Substitutions in a minibinder against a MarR family regulator

A phenylalanine sits midway along the helical binding site, in a row of leucines bordered by charged side chains. The target is a MarR family EPS-associated transcriptional regulator from Pseudomonadota, and a 91-residue minibinder lays two helices against it. All structures and outcomes here are computed, not measured in an assay.

Target sequence: MISKQNRQKEEIRFRVLRMIESRPEISQRELADELGISLGQINYQLKALKEKGLIKVSNFLRSDNKLAYVYLLTPKGVADKLSITKSFLDRKRHEFELLKAELDELERDARVQQESKVKR

Starting binder: NKEQFKELAKQFRELRDKATGIVDKNDKVADKIDDFLDDDDDDDSDEFKELMKEAQEVNKEFQELLKQVQELIKQYKEAQEEEKEEEEELQ

Here is the predicted structure of the unmutated complex.
Amino acid sequence: MISKQNRQKEEIRFRVLRMIESRPEISQRELADELGISLGQINYQLKALKEKGLIKVSNFLRSDNKLAYVYLLTPKGVADKLSITKSFLDRKRHEFELLKAELDELERDARVQQESKVKR
Amino acid sequence: NKEQFKELAKQFRELRDKATGIVDKNDKVADKIDDFLDDDDDDDSDEFKELMKEAQEVNKEFQELLKQVQELIKQYKEAQEEEKEEEEELQ
Repeated sequence: MISKQNRQKEEIRFRVLRMIESRPEISQRELADELGISLGQINYQLKALKEKGLIKVSNFLRSDNKLAYVYLLTPKGVADKLSITKSFLDRKRHEFELLKAELDELERDARVQQESKVKR
Repeated sequence: NKEQFKELAKQFRELRDKATGIVDKNDKVADKIDDFLDDDDDDDSDEFKELMKEAQEVNKEFQELLKQVQELIKQYKEAQEEEKEEEEELQ
């Protein structure tokens, strides 16, 4: 029960970290649009990431005198993203071991169907 | 017919073998991630990006295989239903 809720939080964190890594100058509105979540949720996620030390937030003045933000992954943020990725790969490995067993059963079932048809 | 079920069995075996190959690739990427996390080299952004790309590629292979399995199961169920209907008509 707790692990399912934690997986959902990890997925959101992972997607935010991924977007920041690829587009450090992304605006919060763009991030919300790309991820399909509210601007308030993006703001919450960014604050949480900063408080956890996973990102740094810098600002600078653009040529139009507007303040812009750049988001950078810290070494801790990089490790966090890879740890989430590793957890995902581990879950997929187990899912596909079960799938291999199911495919073995389906192969056997299909061969039984073949033999039943021959006998009739 | 019996050739249909023989071919379906062969295709299940082929997808099962394909799954083994994808799991092997997954294990290699997972091992590389573990090695990266254990090292003190925490600023190799090129290795980090390559690891993420490799993980994404393996995930794409998982998704493509899952689609193939679902389609093959659908074909198998359709073949079983046709056989069941033929048996009921003969009774």

Each trial alters the best design so far, and its substitutions are carried forward only if predicted binding improves.

Trial 1 makes K10E/L65R. Binder K10, in the first helix, grazes target R111, while L65, in the second, rests on target F96. The pair gives a predicted affinity that is conserved. Both contacts persist, probably because arginine's hydrocarbon stem can cover the ring as leucine does.

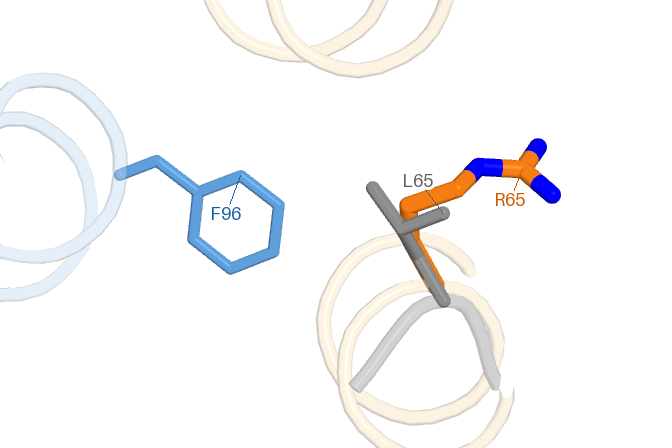
L65R beside target F96, with the old side chain gray, the new one orange and target residues blue. In every panel, a dashed line is a polar contact in that particular model; the description keeps to bonds found in a majority of the models.

Trial 2, F5L/F12A, replaces two first-helix rings that lie against target Q113 and Q114, and L103, L106 and E107, respectively. The binder shows a loss in predicted affinity. Binder L5 keeps both partners, but A12 reaches only E107, suggesting a cost for withdrawing from the target leucines.

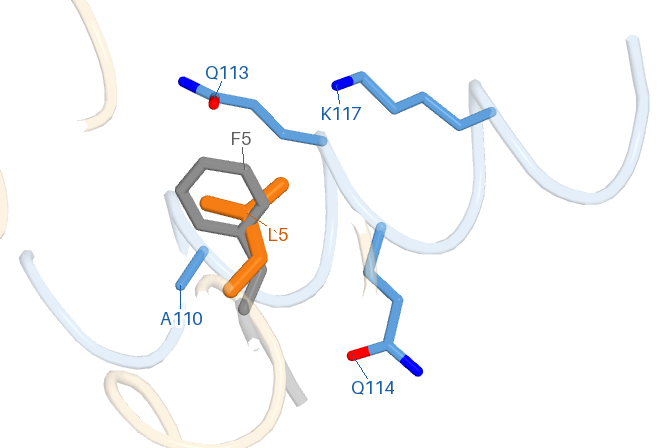
F5L with target A110, Q113, Q114 and K117.

Trial 3 makes F36Y/Y76F. Binder F36 meets target V78 and L82; Y76 meets target L106, D109 and A110, hydrogen bonding to the backbone of the last two. Modelled binding is essentially unaltered. Y36 keeps its contacts, while F76 loses L106 and the hydrogen bonds, which therefore appear dispensable.

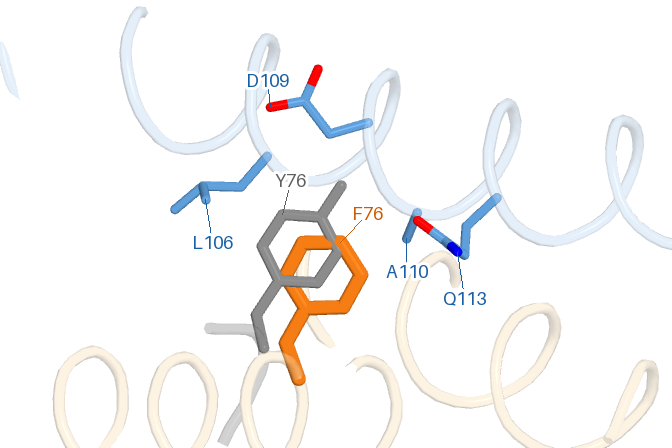
Y76F with target L106, D109, A110 and Q113.

Trial 4, F12L/Q80L, changes the ring over target L103, L106 and E107 and a second-helix glutamine against target Q113. Computed affinity is compromised. Binder L80 retains Q113, but L12 no longer reaches L103. Both replacements of F12 lose that contact, suggesting that the ring's reach matters, although neither is tested alone.

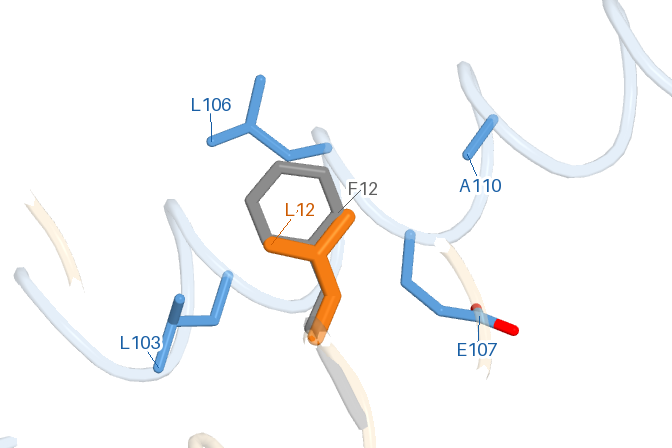
F12L with target L103, L106, E107 and A110.

Trial 5 makes A55V/E83D in the second helix, where A55 touches target L89 and E83 pairs with target K117. Predicted affinity is on a par with the best design so far. V55 adds target T85 as binder M52 releases it, and D83 keeps the salt bridge, so the exchange may be roughly even.

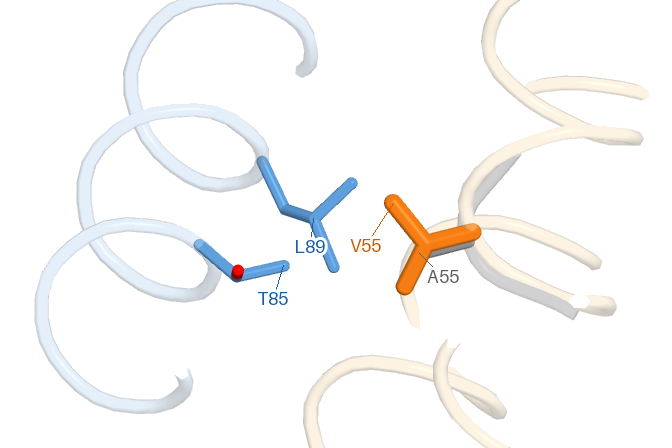
A55V with target T85 and L89.

Trial 6 makes K2M/D42R. Binder K2 lies against target V118, and the loop residue D42 brushes target P75. Expected binding is about the same. M2 adds target K117 and R42 finds no stable partner; these positions are probably too peripheral to matter much.

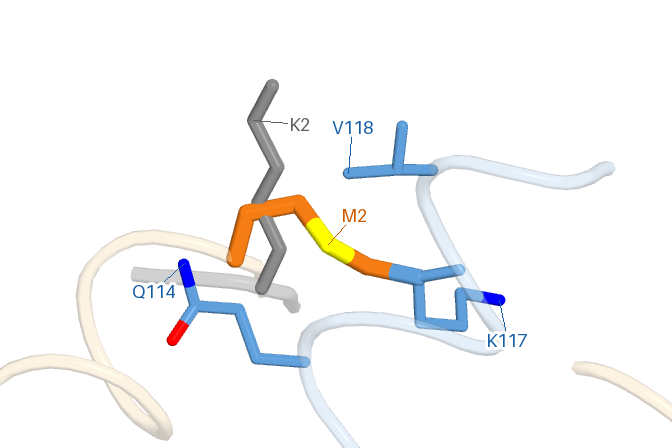
K2M with target Q114, K117 and V118.

Trial 7 makes L15N/K49R, where binder L15 covers target L103 and K49 only skims target E21. The resulting predicted affinity is conserved. N15 largely withdraws from L103, while R49 forms a salt bridge with E21. The effects may cancel, or both may be small.

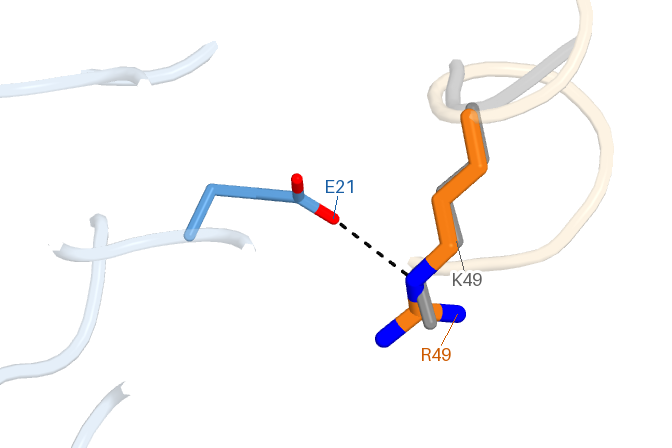
K49R with target E21.

Trial 8 makes M52Q/F62Q in the second helix. M52 contacts target F14, K81, L82 and T85, and F62 contacts target K92 and F96. The binder shows a gain in predicted affinity, and both substitutions are carried forward. Q52 retains only K81, while Q62 keeps both partners. Glutamine may suit these lysine-bordered positions, but the contacts do not explain the gain, and neither substitution can be credited alone.

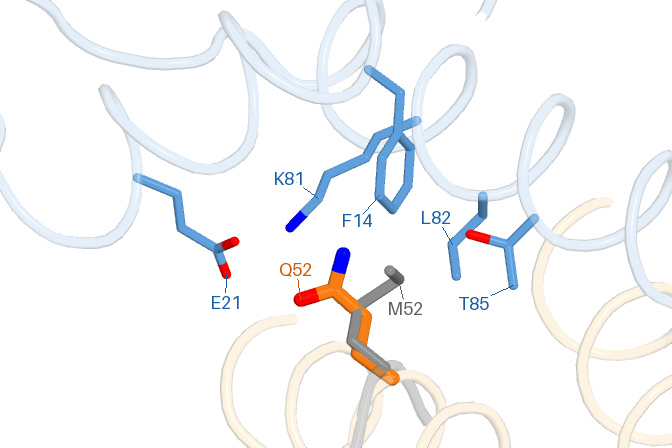
M52Q with target F14, E21, K81, L82 and T85.

Trial 9 adds F5L/L15E to this new design, in which F5 meets target Q113 and Q114 and L15 meets target L103. Modelled binding is largely unaltered. Both new residues keep those contacts. The tolerance of F5L here points to F12A as the likelier cause of the loss in trial 2.

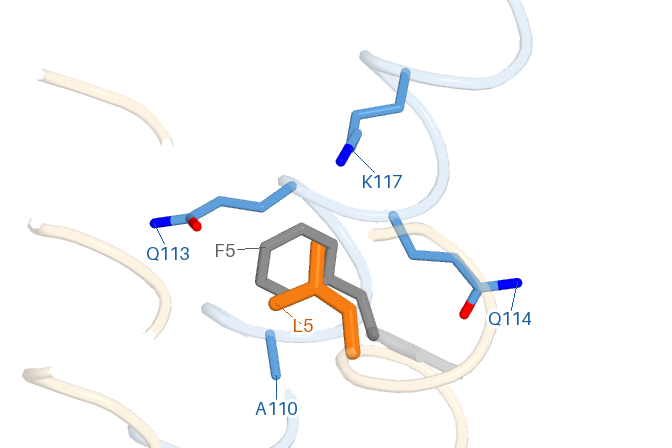
F5L with target A110, Q113, Q114 and K117.

Trial 10, K6R/A9G, changes first-helix residues resting on target Q114 and R111, respectively. Computed affinity is conserved. Binder R6 holds Q114, whereas G9 leaves R111 and only grazes target E107 and A110, implying that the alanine methyl contributes little.

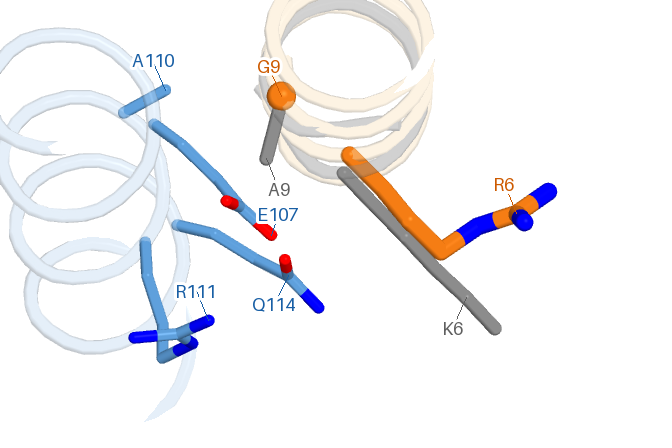
K6R/A9G with target E107, A110, R111 and Q114.

Trial 11 makes L37Y/L66I. Binder L37, late in the first helix, sits against target A79 and L82, and L66 against target F96. The binder shows a large loss in predicted affinity. I66 stays on F96, and Y37 keeps L82 while hydrogen bonding to the target backbone at A79 and S83. However, binder D34, F36 and L51 lose their packing against target K86, V78 and L82, respectively. The bulkier tyrosine may wedge this patch apart.

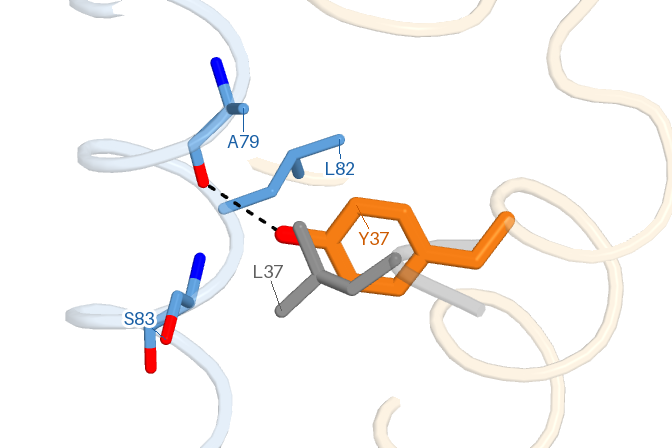
L37Y with target A79, L82 and S83.

Trial 12 makes K10E/L66I, at positions that brush target R111 and cover target F96. Predicted binding is essentially unaltered, as are both contacts. Since L66I is tolerated here, L37Y probably accounts for the preceding loss.

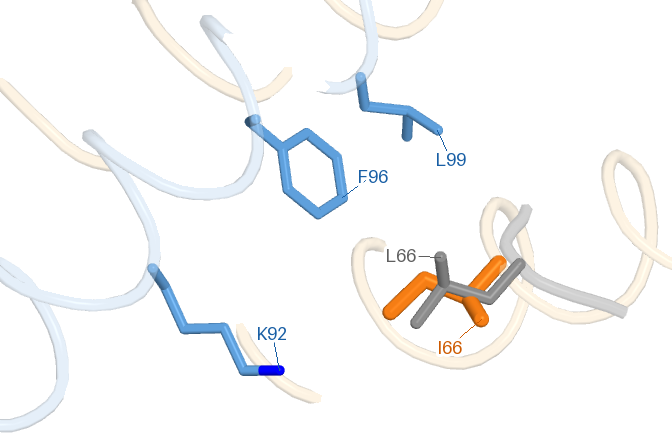
L66I with target K92, F96 and L99.

Trial 13 makes R16H/A30V. Binder R16 lies along target K100, L103 and D104, pairing with the aspartate but approaching the lysine's like charge; A30 meets target K86 and L89. Modelled affinity is conserved. V30 keeps its partners, and H16 loses D104. Relief of repulsion may offset the missing salt bridge.

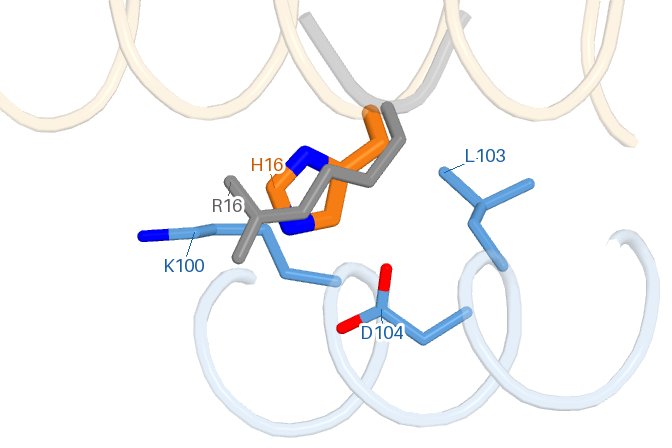
R16H with target K100, L103 and D104.

Trial 14, R16L/Y76K, replaces the same arginine and the tyrosine over target L106, D109 and A110. Expected affinity roughly matches the best design so far. Binder L16 preserves the packing without the charge, while K76 trades A110 and the backbone hydrogen bonds for a salt bridge with D109. Both positions seem to accept varied chemistry.

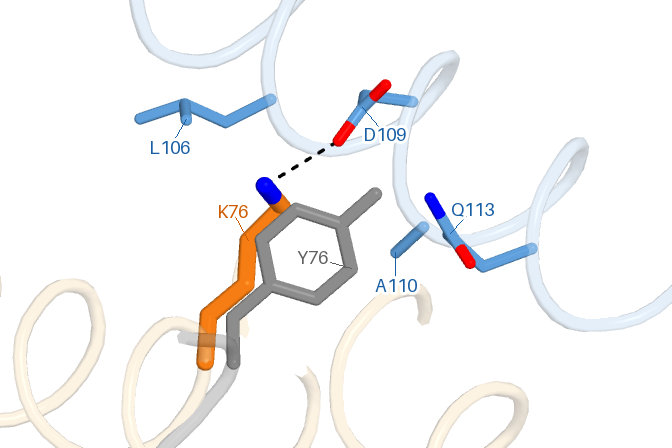
Y76K with target L106, D109, A110 and Q113.

Trial 15 makes D34Q/I73K. Binder D34 forms a salt bridge with target K86, and I73 touches target L106. Computed binding is about the same. Both packing contacts survive, and K73 pairs with target E102, perhaps compensating for the bridge that Q34 cannot make.

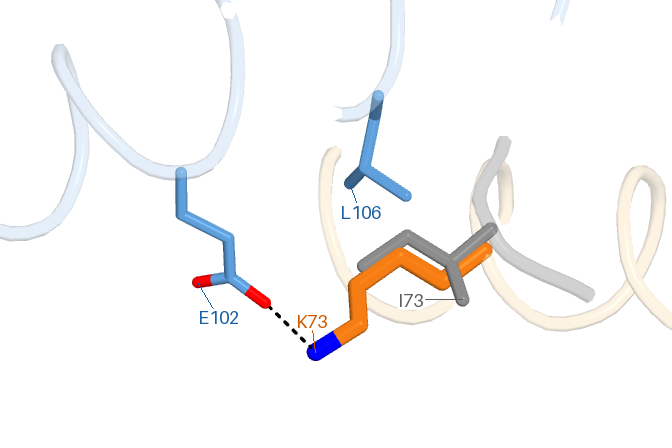
I73K with target E102 and L106.

Trial 16 makes F48Y/L66P in the second helix. F48 lies among target E21, V78, K81 and L82, and L66 on target F96. Predicted binding is enhanced, and both substitutions are kept. Y48 hydrogen bonds to E21 and K81 while still covering V78 and L82, and P66 stays on F96. A hydroxyl reaching the charged rim of a nonpolar patch is a plausible reason, especially as proline usually strains helices, but the two effects are not separated.

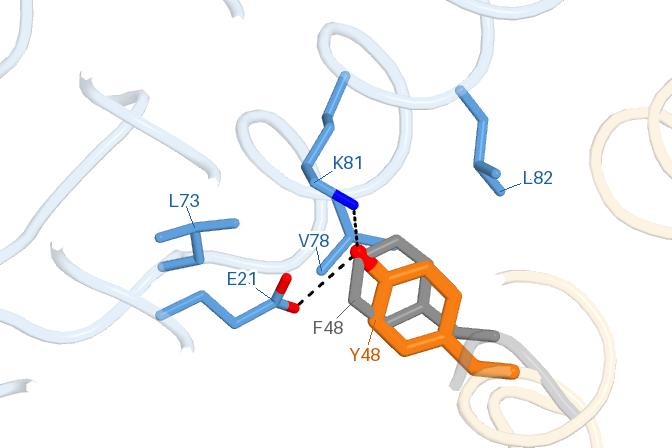
F48Y with target E21, L73, V78, K81 and L82.

The best design overall carries F48Y/M52Q/F62Q/L66P and is predicted to bind better than the starting design, through a confidently modelled interface.

Final binder: NKEQFKELAKQFRELRDKATGIVDKNDKVADKIDDFLDDDDDDDSDEYKELQKEAQEVNKEQQELPKQVQELIKQYKEAQEEEKEEEEELQ

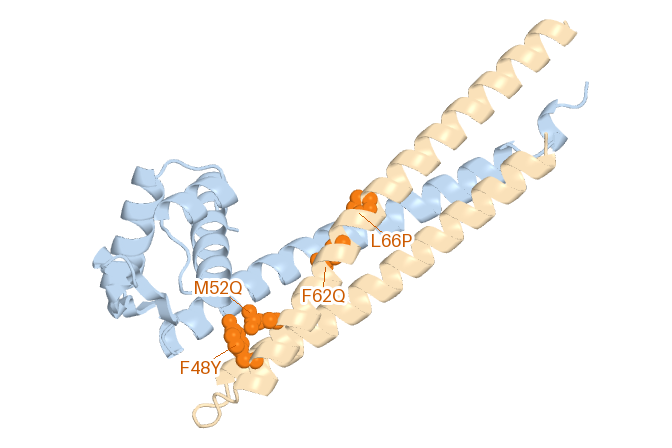
The final complex, with the target pale blue, the binder pale orange and the side chains changed by F48Y/M52Q/F62Q/L66P as orange spheres.

The predictions favor a binder that covers the target's nonpolar stripe from V78 to A110 with side chains of fitting size. The clearest preferences are for a large ring at binder position 12, facing target L106 and its neighbours, and leucine at 37, against target A79 and L82. Along the charged border they favor tyrosine at binder 48 and glutamine at 52, both hydrogen bonded to target E21 in the final model. These arrive with proline at 66 and glutamine at 62, both on target F96, and the evidence supports them only as pairs.

Binder positions 5, 15, 16, 65, 73 and 76 appear permissive, and new salt bridges bring no clear predicted gain. The changes to avoid are shrinking binder F12 and placing a bulky tyrosine at 37, even though it offers new hydrogen bonds.